The target was a FeoA-like domain-containing protein from Bacillota, of a family associated with ferrous iron transport. Its site comprised a stretch of β-sheet with the adjoining loops and helices.

Target sequence: MALTKLGPGKNCRIKKINAGMMATKRLYEMGLNTGSKIKVVKNDIGPVIVSIYGNKIALGRGLAEKIIVVN

Starting nanobody (VHH): EVQLVESGGGLVKPGGSLRLSCAASGFTFSIYFMAWFRQAPGKEREFVSAIDSDGGTHYADSVKGRFTISRDNAKNSLYLQMNSLRAEDTAVYYCAASTGGILIVNGTRGLVWGQGTLVTVSS

The predicted pose of the binder on its target:
């Protein structure tokens, strides 16, 4: 399911990233790659905030819709 | 070359309001994640607010409900409306820009910065 479908407090793993090459490269540099465990900190009408390895990362909703996860 | 120029800082009494502006040039403003940070004397620069390319917003808990971030893509401008100002809001306020749809909110790495505008909240 798209990352934008998970509510706050949920943990998930990244299954697939359907973003363009530049956005995908930046996600990988932040440690957000296939198999990564992340926690959804905030998911409302604004950017999706996730936590990974102590970093809090704001993802624009357009990008977050292209990140496929399993929980 | 990317440039960010802040304005609108000044002296205001507690409970007052100010509106900060940030004029951007040298990049396609409409696709950038934009943010405000602030730095009080003797402290680390801290996150205040962010707005993504779709207009979605995020606020630090200390300013939520008092500050409103907005953007005008036609004017390449970012704004911060600050209401109910307190002495602890005294700081240099910085406009910041991040490439792509990604912003680190608990760090300052990878951001392009303006020169800052001073806000002083004092009786």
């Amino acid at each position: 399911m798209a990352l934008t479908k998970l509510g706050p407090g949920k943990n998930c793993r990244i299954k697939k990233i359907n973003a363009g090459m530049m956005a995908t490269k930046r996600l990988y540099e932040m440690g957000l790659n296939t198999g990564s465990k992340i926690k959804v900190v905030k998911n409302d009408i604004g950017p999706v905030i996730v936590s990974i390895y102590g970093n809090k990362i704001a993802l624009g909703r357009g990008l977050a819709e292209k990140i496929i996860v399993v929980n | 070359e990317v440039q960010l120029v802040e304005s609108g800082g000044g002296l205001v009494k507690p409970g007052g309001s100010l509106r900060l502006s940030c004029a951007a040039s040298g990049f396609t403003f409409s696709i950038y994640f934009m943010a405000w940070f602030r730095q009080a004397p003797g402290k680390e620069r801290e996150f205040v607010s962010a707005i993504d390319s779709d207009g979605g917003t995020h606020y630090a808990d200390s300013v939520k409900g008092r500050f409103t971030i907005s953007r005008d893509n036609a004017k390449n401008s970012l704004y911060l409306q600050m209401n109910s100002l307190r002495a602890e809001d005294t700081a240099v306020y910085y406009c910041a820009a991040s490439t792509g749809g990604i912003l680190i909110v608990n760090g300052t790495r990878g951001l392009v910065w303006g020169q800052g505008t001073l806000v002083t909240v004092s009786s």

Numbering ran sequentially along each chain, and every swap was made in the nanobody. All structures and effects on binding were computed rather than measured.

The first variant had leucine in place of Ile104, a CDR3 residue that rested against target Met30. The prediction for this swap: a far better binder. Leu104 kept that contact and also reached target Asn55, although binder Ile102 lost its own contact with Met30. Branching farther from the backbone probably suited this surface, and the variant became the running best.

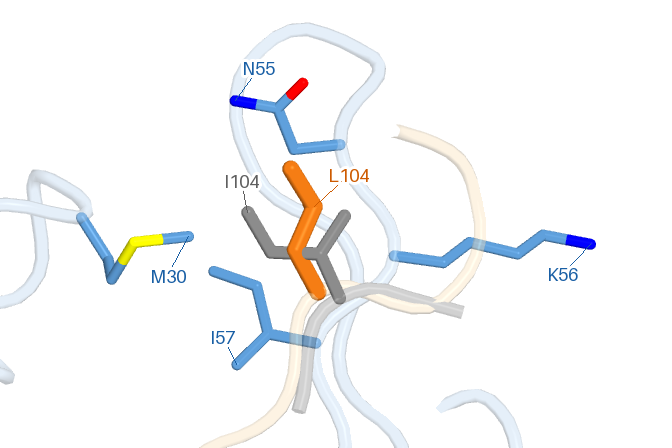
Leucine (orange) in place of Ile104 (gray), with target Met30, Asn55, Lys56 and Ile57 in blue. Here and below, any dashes link polar atoms that lie close in one sampled model; some don't hold up in repeat predictions, and the text doesn't count them.

Consider leucine in place of Phe33, whose ring in CDR1 lay against target Pro47, Ala58 and Leu59. This swap was predicted to worsen binding greatly and was dropped. No reliable bound arrangement emerged, but a smaller aliphatic side chain may have been unable to cover the same patch.

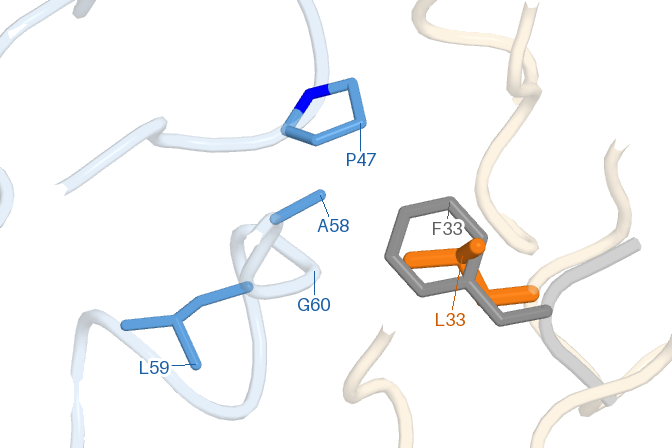
Leucine in place of Phe33, with target Pro47, Ala58, Leu59 and Gly60.

Isoleucine in place of Val105 altered a CDR3 residue that both touched target Lys56 and shared a backbone hydrogen bond with it. Against the target, this form was predicted to perform better than the running best, which it replaced. Its contacts were unchanged and did not explain the gain, though the extra carbon may have tightened the fit.

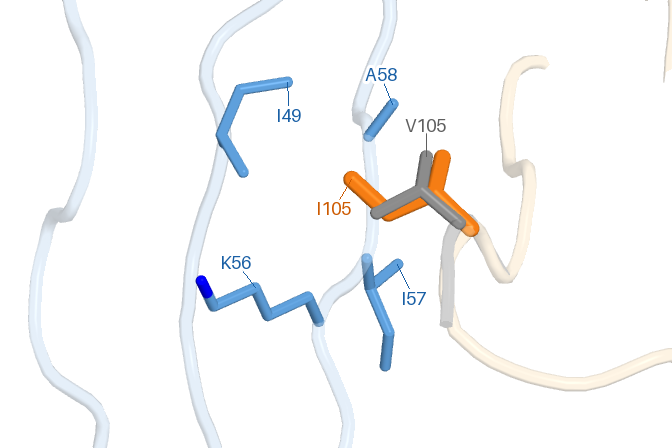
Isoleucine in place of Val105, with target Ile49, Lys56, Ile57 and Ala58.

In CDR2, methionine was tried in place of Asp52, which sat against target Pro47 and Gly60. The variant's predicted affinity decreased sharply, and aspartate stayed. Met52 added target Gly46 to those contacts and binder His58 gained target Pro47, but binder Phe33 lost target Pro47 and Ala58. The longer side chain may have crowded the aromatic ring off its patch.

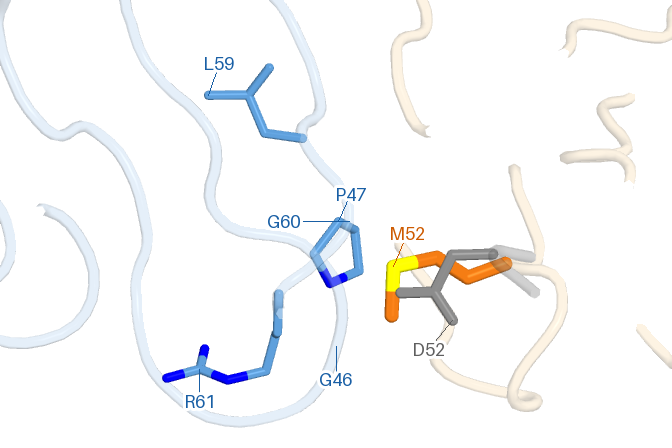
Methionine in place of Asp52, with target Gly46, Pro47 and Gly60.

Phenylalanine in place of Ile102 changed a CDR3 side chain nestled among target Arg26, Leu27, Leu59 and Leu63. As modelled, the swap was a loss for binding and was not kept. The ring held all those contacts and added target Met30 and Ile57, suggesting that shape mattered more than reach in this largely hydrophobic pocket.

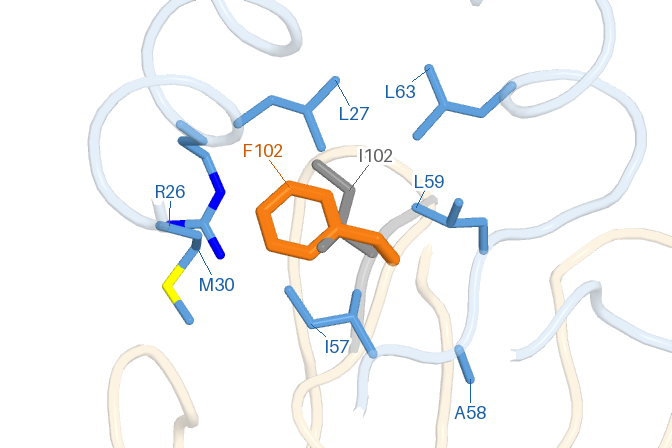
Phenylalanine in place of Ile102, with target Arg26, Leu27, Met30, Ile57, Leu59 and Leu63.

The next variant combined glutamate in place of Asp54 with leucine in place of Thr57, both in CDR2. The aspartate had only grazed target Gly62, and the threonine target Lys42, Gly46 and Pro47. Carrying both swaps, the binder was improved in predicted binding and became the running best. Glu54 hydrogen-bonded to the backbone of target Arg61 and Gly62, presumably owing to its greater length, while Leu57 remained peripheral. Binder Phe33 lost its packing against target Leu59, as did binder Asp52 against target Gly60. Neither swap could be credited alone.

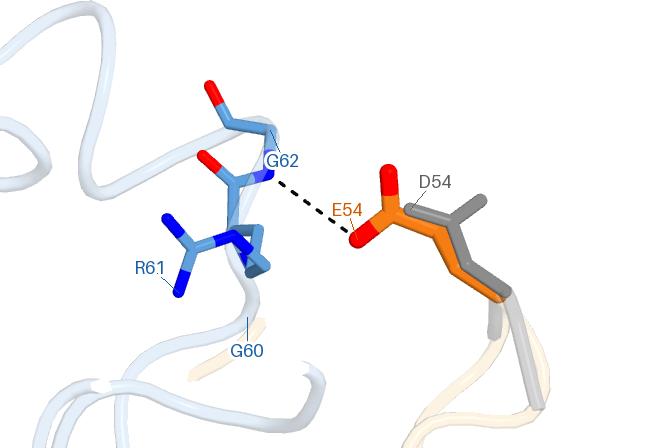
Glutamate in place of Asp54, with target Gly60, Arg61 and Gly62.

Arginine was introduced in place of Ser98, a CDR3 residue hydrogen-bonded to target Arg26. The computed result: a far worse binder, so serine remained. The complex could not be modelled with confidence. A long cationic side chain beside the target's arginine plausibly brought both crowding and repulsion.

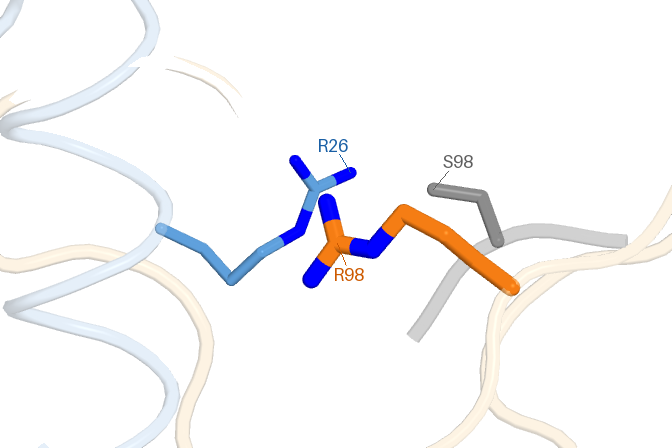
Arginine in place of Ser98, overlaid on the earlier design's pose, with target Arg26.

Consider next alanine in place of Gly100 together with histidine in place of Leu103. In CDR3, the glycine brushed target Ala23 and Leu63, and the leucine's backbone bonded to that of target Ala58. The pair was expected to worsen binding severely and was discarded. No dependable pose was obtained, and either a stiffer loop or a more polar residue at 103 could have been responsible.

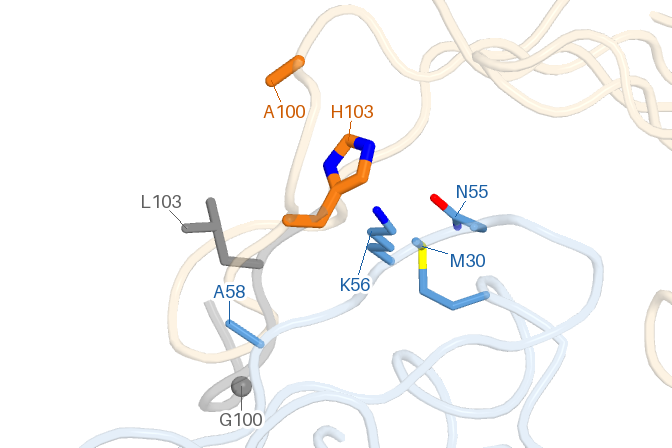
Histidine in place of Leu103 and alanine in place of Gly100, with target Met30, Asn55, Lys56 and Ala58.

Tryptophan in place of Thr99 enlarged a CDR3 residue that leaned on target Arg26 and hydrogen-bonded to it through its own backbone. This form was predicted to perform on a par with the running best and was not adopted. Trp99 kept both interactions and reached target Met22, while the backbone of binder Gly110 gained a bond to target Arg26. These additions apparently brought no net benefit.

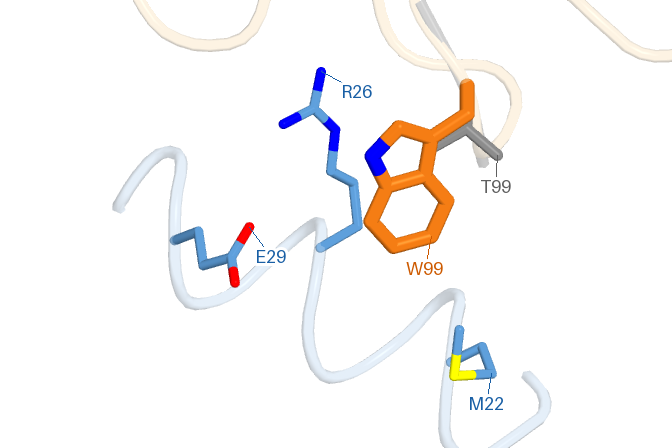
Tryptophan in place of Thr99, with target Met22, Arg26 and Glu29.

Tyrosine was placed in CDR3 instead of Asn106, which hydrogen-bonded to the backbone of target Gly54 and Lys56 and lay against Asn55 and Lys56. Predicted affinity fell steeply, and asparagine was retained. The variant had no convincing placement on the target, possibly because a bulky ring could not reproduce the compact amide's bonds.

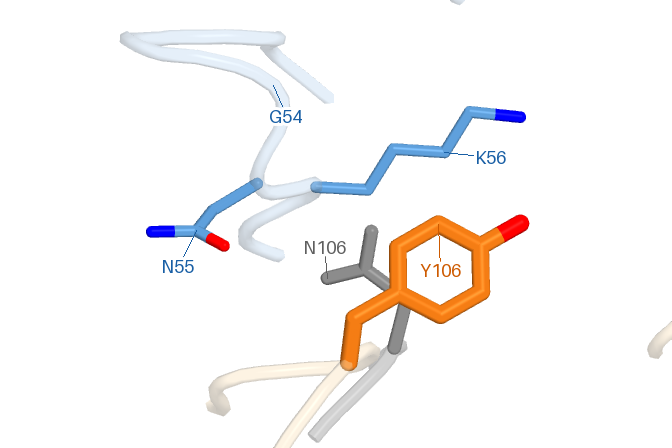
Tyrosine in place of Asn106, with target Gly54, Asn55 and Lys56.

Another variant paired asparagine in place of Asp52 with aspartate in place of Glu54. Asp52 by then only skimmed target Pro47, Gly60 and Arg61, whereas Glu54 bonded to the backbone of target Arg61 and Gly62. By the prediction, the pair was neutral for binding, and the running best stood. Asn52 lightly touched target Gly60, and Asp54 merely grazed target Arg61. The glutamate's hydrogen bonds therefore seemed dispensable, unless the asparagine compensated for them.

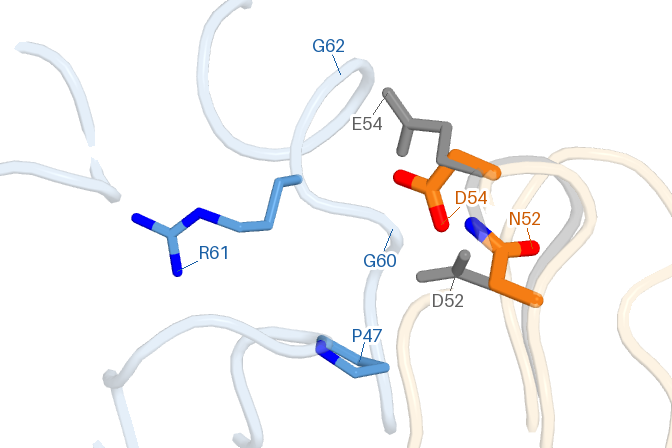
Aspartate in place of Glu54 and asparagine in place of Asp52, with target Pro47, Gly60, Arg61 and Gly62.

Leucine was tested in place of Ile105, which at this stage contacted target Ile49, Lys56 and Ala58 and kept its backbone bond to Lys56. Carrying leucine, the binder was unchanged in predicted binding, and isoleucine stayed. Every contact persisted, suggesting that either isomer could fill this patch.

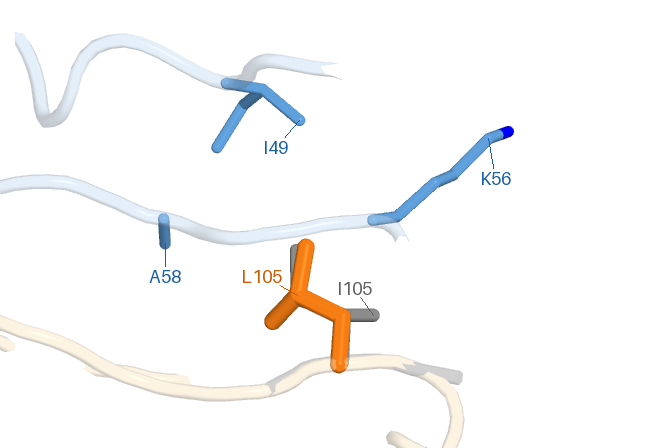
Leucine in place of Ile105, with target Ile49, Lys56 and Ala58.

Asparagine in place of Gly101 came with lysine in place of Arg109, both in CDR3. The glycine shared a backbone hydrogen bond with target Gly60, and the arginine bonded to the backbone of target Glu29. The modelled outcome: essentially no change in binding, and neither swap was kept. Asn101 preserved the backbone bond, Lys109 found no stable partner, and binder Asp52 settled against target Pro47. The arginine's bond may thus have contributed little, although the swaps could have offset each other.

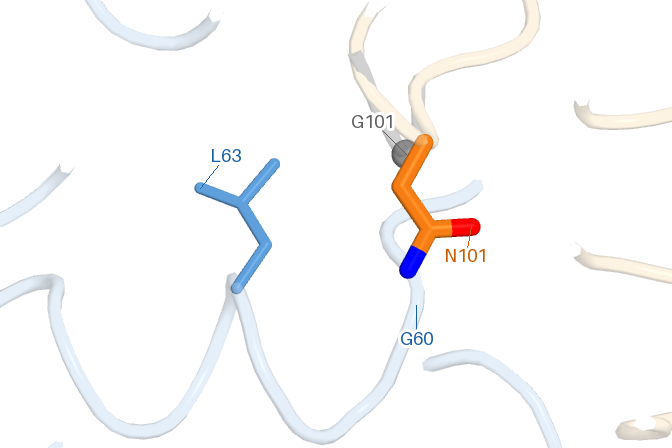
Asparagine in place of Gly101, with target Gly60 and Leu63.

Consider phenylalanine in place of Gly56, a CDR2 residue in faint contact with target Gly46 and Pro47. It was predicted to worsen binding and was set aside. The ring pressed against both residues and target Arg61. Binder Phe33 regained target Leu59, and binder Asp52 met target Gly60 and bonded to the backbone of Arg61. These contacts did not explain the loss; the turn may have needed glycine's flexibility.

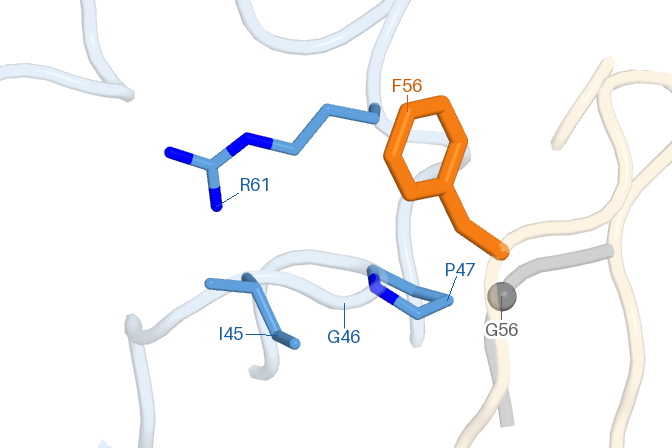
Phenylalanine in place of Gly56, with target Ile45, Gly46, Pro47 and Arg61.

Tyrosine was tried in place of Leu103, the backbone partner of target Ala58. Against the target, this form was computed to perform far worse than the running best and was rejected. No trustworthy complex resulted. As perhaps with histidine, a ring here may have disturbed the pairing of the two backbones.

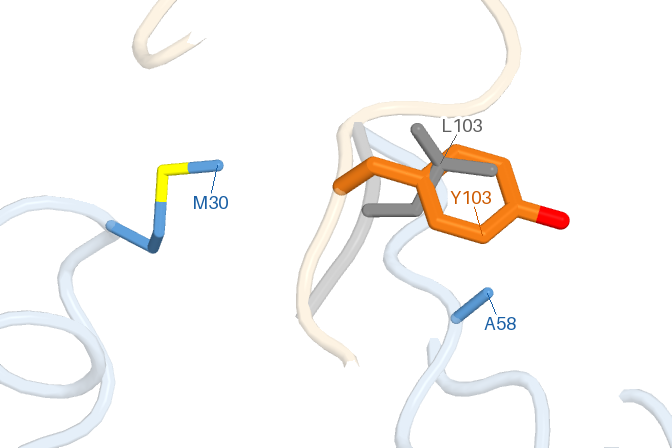
Tyrosine in place of Leu103, with target Met30 and Ala58.

Phenylalanine in place of Ile102 was combined with leucine in place of Asn106. The isoleucine occupied the pocket of target Arg26, Leu27, Leu59 and Leu63, while the asparagine engaged target Gly54 through Lys56. Expected affinity decreased greatly, and the pair was not carried forward. The binding mode was unresolved. Phenylalanine alone had already been unfavorable, and losing the amide's hydrogen bonds probably deepened the loss.

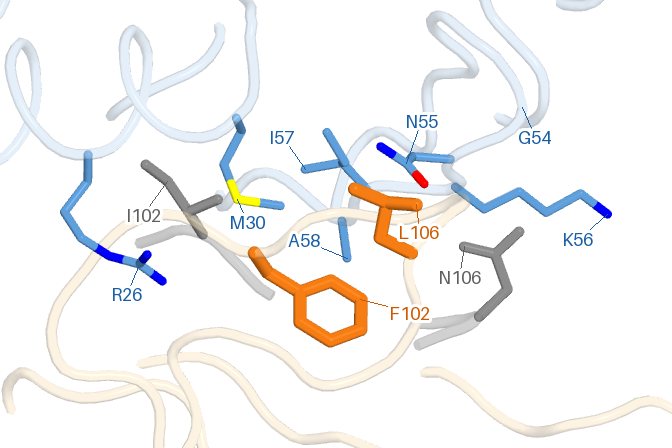
Phenylalanine in place of Ile102 and leucine in place of Asn106, overlaid on the earlier design's pose, with target Arg26, Met30 and Gly54 through Ala58.

The best design overall carried Glu54, Leu57, Leu104 and Ile105. It was predicted to bind far better than the starting nanobody, with a confidently modelled interface.

Final sequence: EVQLVESGGGLVKPGGSLRLSCAASGFTFSIYFMAWFRQAPGKEREFVSAIDSEGGLHYADSVKGRFTISRDNAKNSLYLQMNSLRAEDTAVYYCAASTGGILLINGTRGLVWGQGTLVTVSS

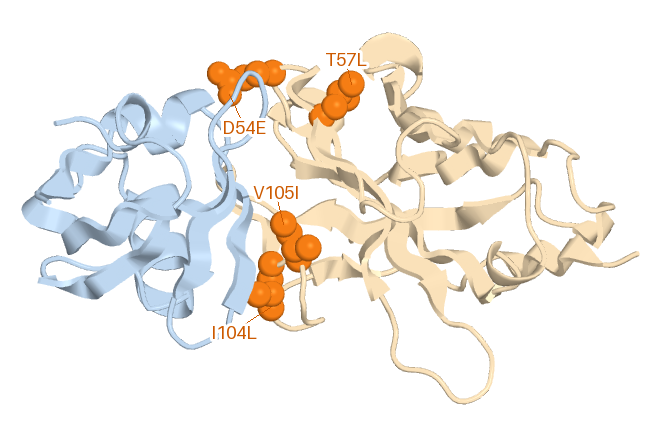
The final complex, with the target pale blue, the binder pale orange and side chains differing from the start as orange spheres.

The predictions favored a CDR3 running alongside the target's strand, with the backbone of binder residues 101, 103 and 105 bonded to target Gly60, Ala58 and Lys56. Aliphatic side chains suited this stretch: isoleucine at 102, leucine at 103 and 104, and either at 105. Compact polar residues were preferred on its flanks, with binder Ser98 meeting target Arg26 and binder Asn106 meeting the target backbone. Outside CDR3, the models favored aromatic Phe33 against target Pro47, and Glu54 together with Leu57. Binder position 99 tolerated change, as did 101 and 109 jointly. The predictions argued against rings at binder positions 56, 102, 103 and 106, leucine at 33, methionine at 52 and arginine at 98, even where a larger side chain touched more of the target.